A protein surface that mixes charged and nonpolar groups poses a chemical problem. A binder can gain by covering the nonpolar parts, but each charge it buries loses its water and needs a new partner. Here the surface belongs to a Streptomyces metalloprotease, possibly a single domain of it, and the binder is a nanobody of 116 residues. All structures below are computed, so every effect on binding should be read as a prediction rather than a measurement.

Target sequence: MRIEIRRTGGFTGIERRAEVDTSGRPDAGDWHTLTEQAVATAPGTPPAGVPDGFRYQITVEDQGRSRTVYCADPRLTDEQRELITRVLKEGA

Starting binder: EVQLVESGGGLVQAGGSLRLFCAASGFTFRDSDMAWLRQAPGKRREWVALIEFEIDNEYADSVKDRFTISRDNAKNTVSLQMNSLKPEDTAIYFCARGGISQPPLWGQGTQVTVSS

Predicted complex (target, then binder):
């Protein structure tokens, strides 16, 4: 499973992008569970967000299928926050 | 209540240096992203420097190598060291807070005037 985060907005407007490939990882099950929980409540269209806040695009590719969902600060679920933080820190 | 208070602004000659300070209260400072932005008369507000939680500092191209952002988590302050100042740096400078799950917030600003 491949997970990509694109972060836009904020004070700078600079896009930040990172991705993680969970294939063959010992923690792949944990990634799968977190990702499903994070995207389950996220809309397929960008929310309004707030001025100068971050906006996030989450793209999940699994077994040839692709799904893109959106969320925005400050209204993130705990699972969305954790997924976004992990991908931005650990991804390439 | 959540507050950001800027200080250290003033009048300085071109080529000079100035250090701005921002005191933060009412939130978990060390977990926040902190930024400096500026607005010159008749212009849009622009970002200057950013210090993100657990990420490297970022600078606008116009101030790179001249300005340095730093934070002191023990004192809940962020500062901006401004060297080799130019008249084009004249603006009101705002301290700002952001970050994941944090609504953006900024202070009232401090004036910096750089004379020829």
């Amino acid at each position: 499973m491949r997970i990509e985060i694109r972060r836009t907005g904020g004070f700078t407007g600079i896009e930040r992008r990172a991705e993680v490939d969970t294939s063959g990882r010992p923690d792949a099950g944990d990634w799968h569970t977190l990702t499903e929980q994070a995207v389950a409540t996220a809309p397929g269209t960008p929310p309004a967000g707030v001025p100068d806040g971050f906006r996030y695009q989450i793209t999940v590719e699994d077994q040839g299928r692709s799904r893109t969902v959106y969320c925005a600060d400050p209204r993130l679920t705990d699972e969305q926050r954790e997924l976004i933080t992990r991908v931005l820190k650990e991804g390439a | 209540e959540v507050q950001l208070v800027e200080s250290g602004g003033g009048l300085v000659q071109a080529g000079g240096s100035l250090r701005l300070f921002c005191a933060a209260s009412g939130f978990t400072f060390r977990d926040s992203d902190m930024a400096w932005l500026r607005q010159a008369p008749g212009k849009r507000r622009e970002w200057v420097a950013l210090i993100e939680f657990e990420i490297d500092n970022e600078y606008a191209d116009s101030v790179k190598d001249r300005f340095t952002i730093s934070r002191d988590n023990a004192k809940n302050t962020v500062s901006l060291q401004m060297n080799s100042l130019k008249p084009e740096d004249t603006a009101i400078y705002f301290c700002a807070r952001g970050g994941i799950s944090q609504p953006p917030l900024w202070g009232q600003g401090t004036q910096v005037t750089v004379s020829s």

Residues are numbered sequentially along each chain, without an antibody numbering scheme. Each design makes replacements in the best binder so far, called the incumbent, and is compared with it. The starting binder has no reliably modelled position on the target.

Thr28 to Ser, in the binder's CDR1 loop, is predicted to leave binding about as it is. The replacement removes a methyl group and keeps the hydroxyl. Neither version docks convincingly, so there are no contacts to interpret, and the starting binder remains the incumbent.

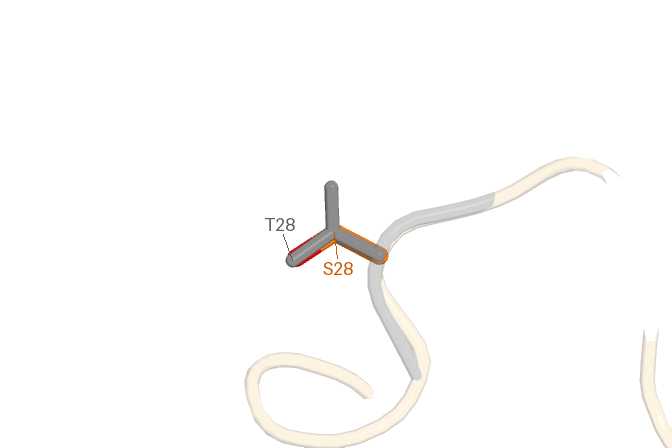
Thr28 to Ser, with the old binder laid onto the new pose and no target residue near enough to draw; close-ups show old side chains gray, new ones orange and target residues blue. Dashes in these pictures mark polar contacts in a single prediction; some don't hold up in repeat predictions, and the text doesn't count them.

Once Ser101 to Leu is made in CDR3, the binder is expected to grip the target more loosely than the incumbent does. A small polar side chain becomes a larger, oily one, but the placement stays uncertain and contacts cannot explain the loss. Ser101 stays.

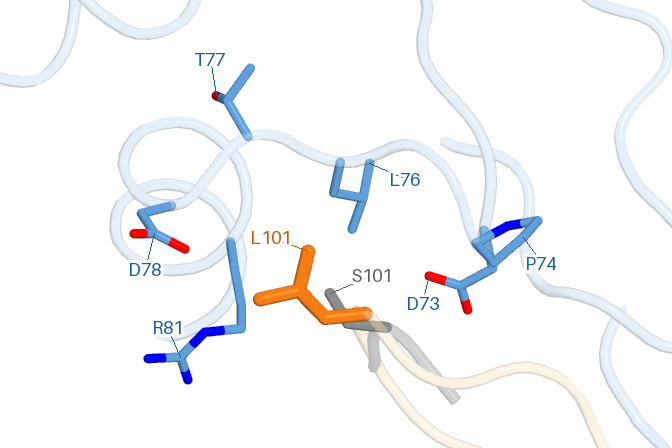
Ser101 to Leu, with target Asp73, Pro74, Leu76, Thr77, Asp78 and Arg81.

Should Gly98 to Gln be adopted in CDR3, the target is predicted to be held more tightly. A credible pose now appears. Where glycine had no side chain, glutamine lies against target Gly10, Phe11 and Phe54 and hydrogen-bonds to the Phe11 backbone. Its length and amide tip plausibly provide an anchor, and this design becomes the incumbent.

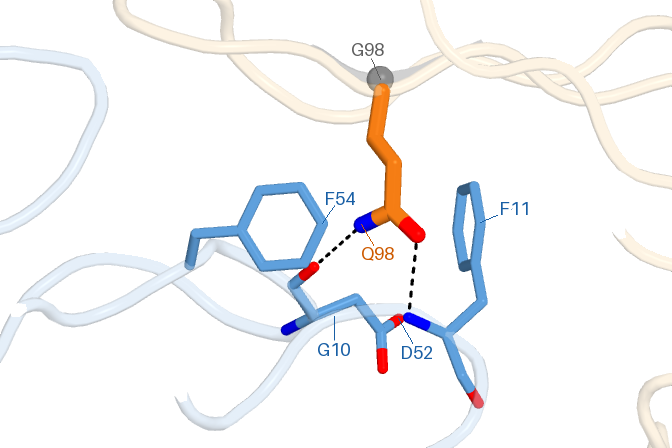
Gly98 to Gln, with target Gly10, Phe11, Asp52 and Phe54.

With Ile100 to Tyr in CDR3, the binder likely ranks above the incumbent in predicted affinity. Isoleucine rested on target Leu76, Arg81, Ile84 and Thr85. Tyrosine keeps Ile84 and Thr85, reaches Phe54, Tyr56 and Leu88, and hydrogen-bonds to Arg7, while its backbone bonds to target Tyr56 and Asp73. A ring with a polar tip seems to suit this mixed surface. Tyr100 is carried forward.

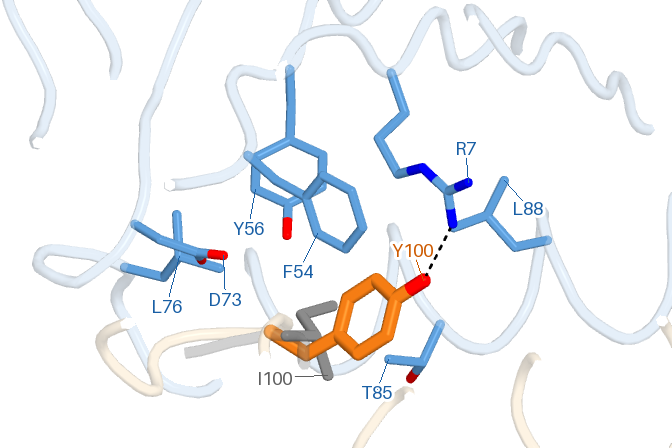
Ile100 to Tyr, with target Arg7, Phe54, Tyr56, Asp73, Leu76, Thr85 and Leu88.

Asp56 to Pro, in the binder's CDR2, is predicted to weaken binding. Aspartate formed a salt bridge with target Arg16, whereas proline makes no lasting contact. Binder Asp33, Phe53 and Tyr100 also lose contacts, so proline's rigid backbone may add to the cost of the missing charge. Asp56 stays.

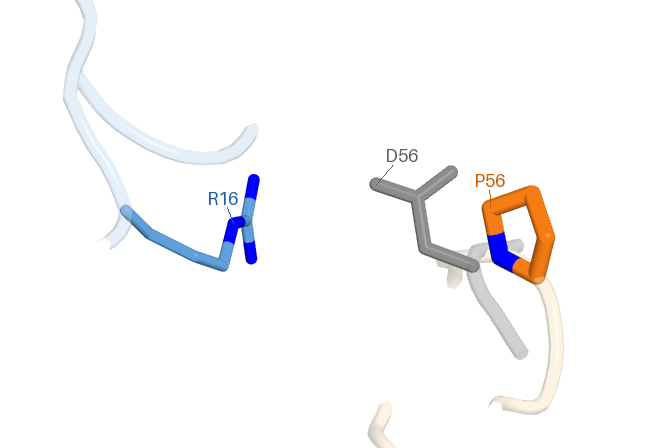
Asp56 to Pro, with target Arg16.

Once Asp33 to Thr in CDR1 and Tyr100 to Trp in CDR3 are made, the modelled binder grips more loosely than the incumbent. Aspartate paired with target Arg7 and leaned on Phe54; threonine only brushes Phe54. The bulkier tryptophan trades tyrosine's hydrogen bonds and broad packing for contact with target Arg81. Either replacement could be responsible, and both are dropped.

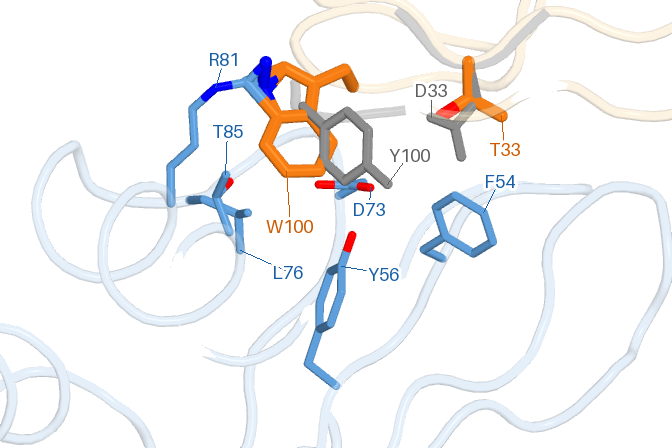
Tyr100 to Trp and Asp33 to Thr, with the old binder laid onto the new pose, beside target Phe54, Tyr56, Asp73, Leu76, Arg81 and Thr85.

Should Leu50 to Thr be adopted in CDR2, the target is expected to be held more weakly. Leucine sits against target Thr12, which the shorter, more polar threonine hardly reaches. Binder Ser101 also loses its hydrogen bond to the backbone of target Pro74. Leucine's nonpolar reach probably matters, and it is retained.

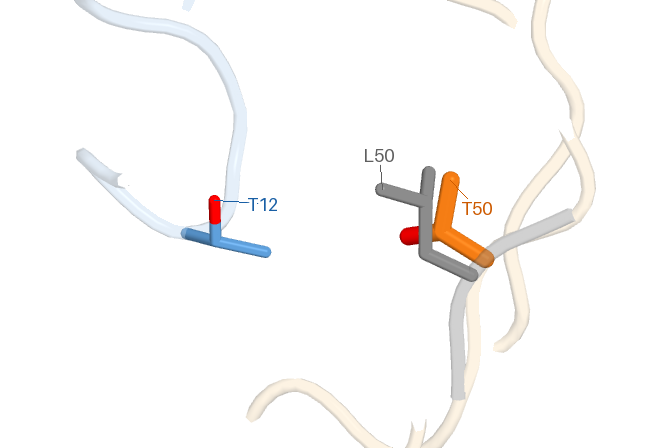
Leu50 to Thr, with target Thr12.

With Phe53 to Tyr and Glu54 to Lys in CDR2, the binder likely ranks below the incumbent in computed binding. The ring at 53 keeps target Thr85 but leaves Lys89, while the new lysine touches Thr85 where glutamate had no steady partner. Binder Asp33 and Tyr100 both lose their bonds to target Arg7, which may outweigh some added packing. The pair is discarded.

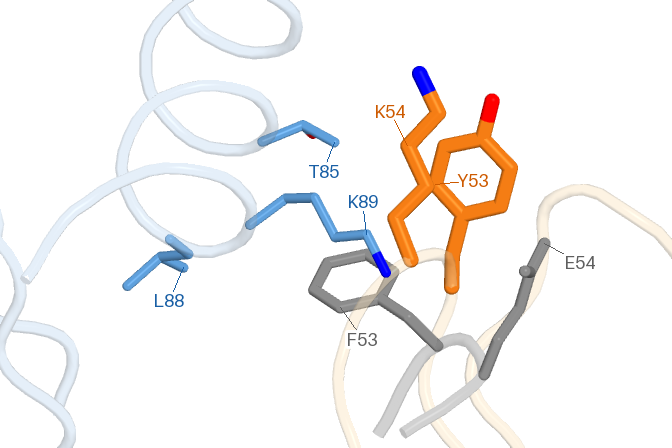
Phe53 to Tyr and Glu54 to Lys, with target Thr85, Leu88 and Lys89.

Glu52 to Gln in CDR2, together with Pro104 to Thr in CDR3, is predicted to leave binding roughly unchanged. The pose shifts. Glutamate's salt bridges to target Arg7 and Arg16 give way to hydrogen bonds with Arg7 and Tyr56 and packing on Phe54. Proline covered target Phe11, Val50, Asp52 and Gly53; threonine keeps Phe11 and hydrogen-bonds to Asp52. Gains and losses apparently cancel, and the incumbent stands.

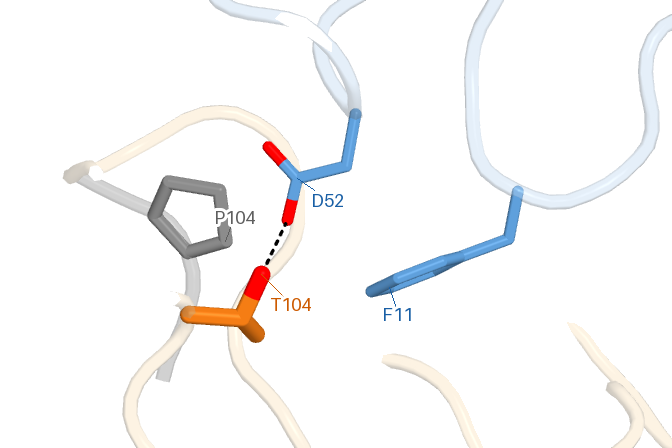
Pro104 to Thr, with the old binder laid onto the new pose, beside target Phe11 and Asp52.

Once Leu50 to Ile in CDR2 and Pro104 to Tyr in CDR3 are made, the predicted grip is looser than the incumbent's. Isoleucine keeps target Thr12 and adds Phe11. Tyrosine bonds to the backbone of target Asp52 but gives up Val50, and binder Asp33 and Phe53 lose packing. These mixed changes do not clearly explain the result. Neither replacement is kept.

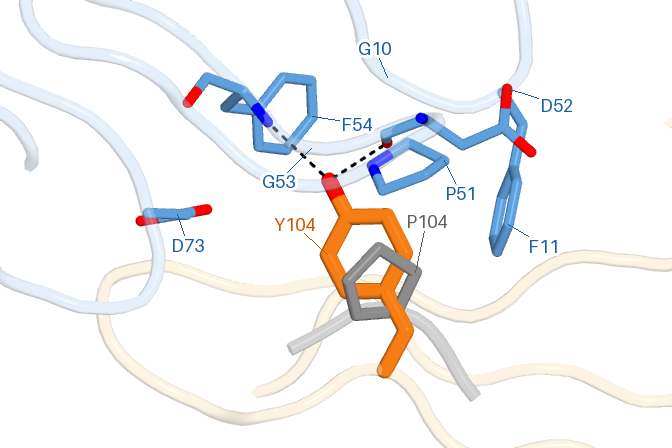
Pro104 to Tyr, with target Gly10, Phe11, Pro51, Asp52, Gly53, Phe54 and Asp73.

Should Asp33 to Asn be adopted in CDR1, the target is predicted to be held more weakly. Asparagine has nearly the same shape but no charge. The salt bridge with target Arg7 disappears, Phe54 is only grazed, and binder Tyr100 loses hydrogen bonds too. Together with the earlier threonine design, this suggests that the negative charge matters. Asp33 stays.

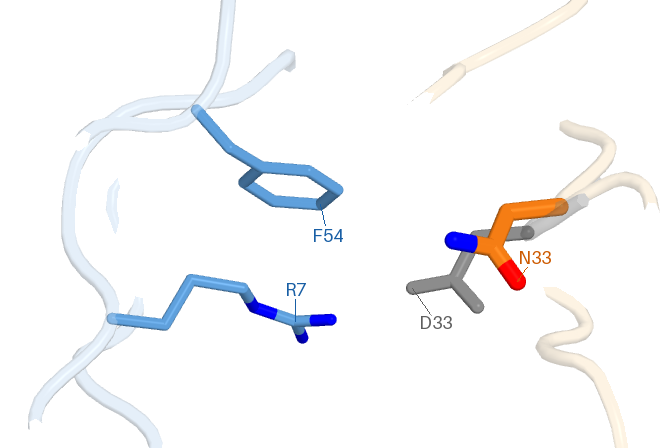
Asp33 to Asn, with target Arg7 and Phe54.

With Glu52 to Gln in CDR2 and Ser101 to Arg in CDR3, the binder likely ranks above the incumbent in modelled affinity. Glutamine exchanges the salt bridges at 52 for a hydrogen bond to target Arg7. Serine lay near target Asp73, Pro74 and Leu76; the long, positive arginine forms a salt bridge with Asp78. Binder Asp33 switches from target Arg7 to Arg81, which the backbone of binder Asp31 also engages. The rearranged charge pairs may explain the gain, though neither replacement is tested alone. Both enter the incumbent.

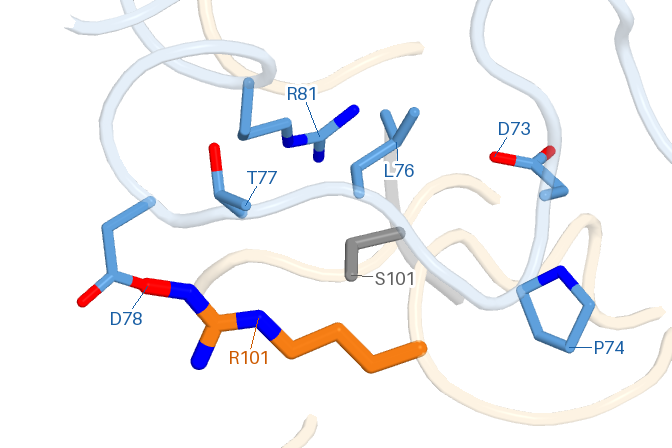
Ser101 to Arg, with target Asp73, Pro74, Leu76, Thr77, Asp78 and Arg81.

Arg97 to Leu and Arg101 to Tyr, both in the binder's CDR3, are predicted to weaken binding. Position 97 only skims target Phe11 before and after, but tyrosine at 101 loses the bridge to target Asp78 and finds no stable substitute. Binder Asp33 also leaves target Arg81 and approaches the like-charged Asp73. Poorer charge pairing is a plausible cause, and both arginines stay.

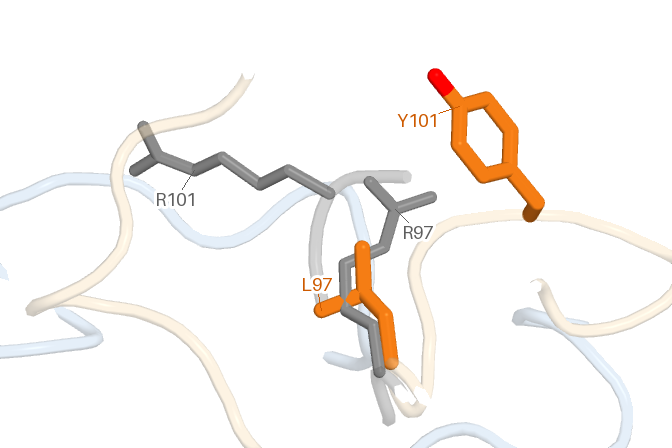
Arg101 to Tyr and Arg97 to Leu, with the old binder laid onto the new pose and no target residue near enough to draw.

Once Asp31 to Gly in CDR1 and Gln102 to Asp in CDR3 are made, the binder is expected to grip more loosely than the incumbent. Glycine preserves the backbone hydrogen bond to target Arg81, and position 102 scarcely meets target Pro74 in either form. The contacts leave this loss unexplained, and the incumbent stands.

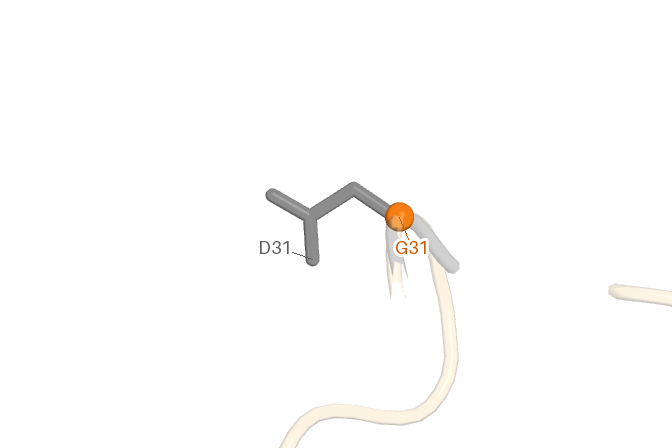
Asp31 to Gly, with no target residue near enough to draw.

Should Ser32 to Thr in CDR1 and Glu54 to Lys in CDR2 be adopted, the target is predicted to be held more tightly. Position 32 loses a faint contact with target Arg81, and position 54 stays at the fringe of target Thr85 and Lys89. Elsewhere, binder Phe53 settles on target Arg81 and binder Asp56 regains its bridge to target Arg16, so the benefit may be indirect. Lys54 also appeared in a poorer design and cannot be credited alone. Both replacements are carried forward.

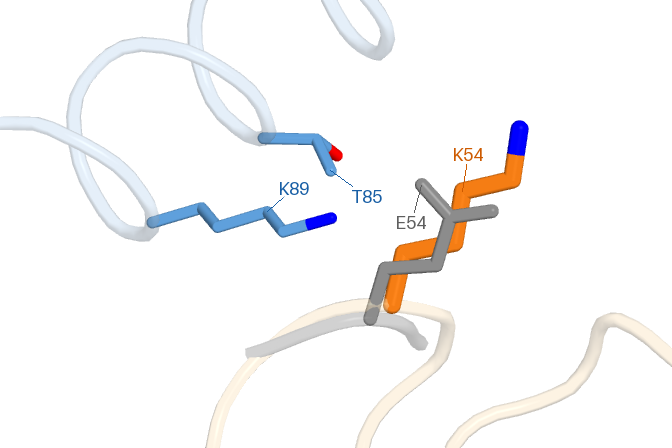
Glu54 to Lys, with target Thr85 and Lys89.

With Pro104 to Thr in CDR3, the binder likely ranks far below the incumbent in predicted affinity. Proline fits against target Phe11, Val50 and Asp52, whereas threonine retains only Phe11, and binder Asp56 loses target Arg16. The same replacement was tolerated earlier alongside Glu52 to Gln, in a shifted pose where threonine bonded to target Asp52. Its cost therefore seems to depend on the surrounding interface. Pro104 stays.

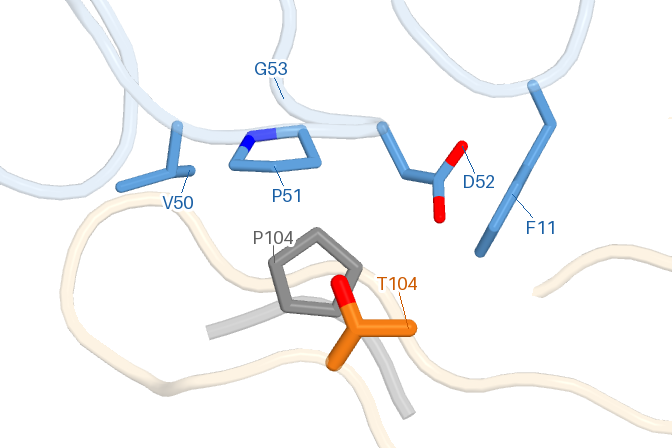
Pro104 to Thr, with target Phe11, Val50, Pro51, Asp52 and Gly53.

The best design overall combines Ser32 to Thr, Glu52 to Gln, Glu54 to Lys, Gly98 to Gln, Ile100 to Tyr and Ser101 to Arg. It is predicted to bind far better than the starting binder, although its modelled interface earns only moderate confidence.

Final binder: EVQLVESGGGLVQAGGSLRLFCAASGFTFRDTDMAWLRQAPGKRREWVALIQFKIDNEYADSVKDRFTISRDNAKNTVSLQMNSLKPEDTAIYFCARQGYRQPPLWGQGTQVTVSS

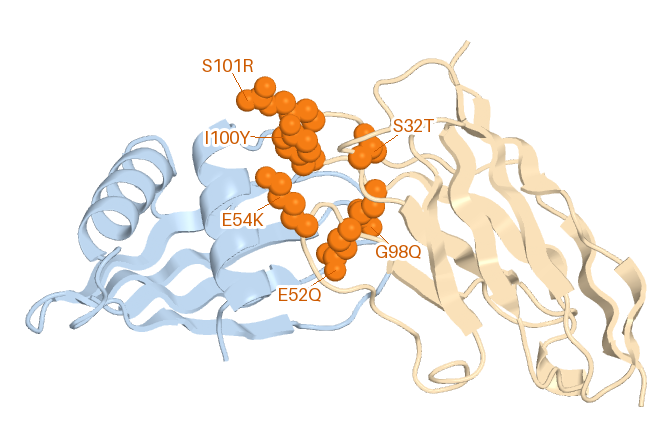
The final complex, with the target pale blue, the binder pale orange and side chains that differ from the start as orange spheres.

The predictions favor a binder that encloses target Phe11 and pairs the charges around it. Binder Leu37, Trp47, Ala96, Pro104 and Trp106 supply the nonpolar cover, while glutamine at 98 adds packing and hydrogen bonds to the target backbone. Leucine at 50 and tyrosine at 100 suit the neighboring surface, ending against target Phe54 and target Leu76 and Arg81, respectively. Acidic side chains at binder positions 33, 56 and 58 meet target Arg81, Arg16 and Arg7. Glutamine suffices at 52, and arginine at 101 answers target Asp78. The predictions discourage removing the charge at 33 or 101, placing proline at 56, shortening Leu50 to a polar residue and, above all in the final interface, exchanging Pro104 for threonine.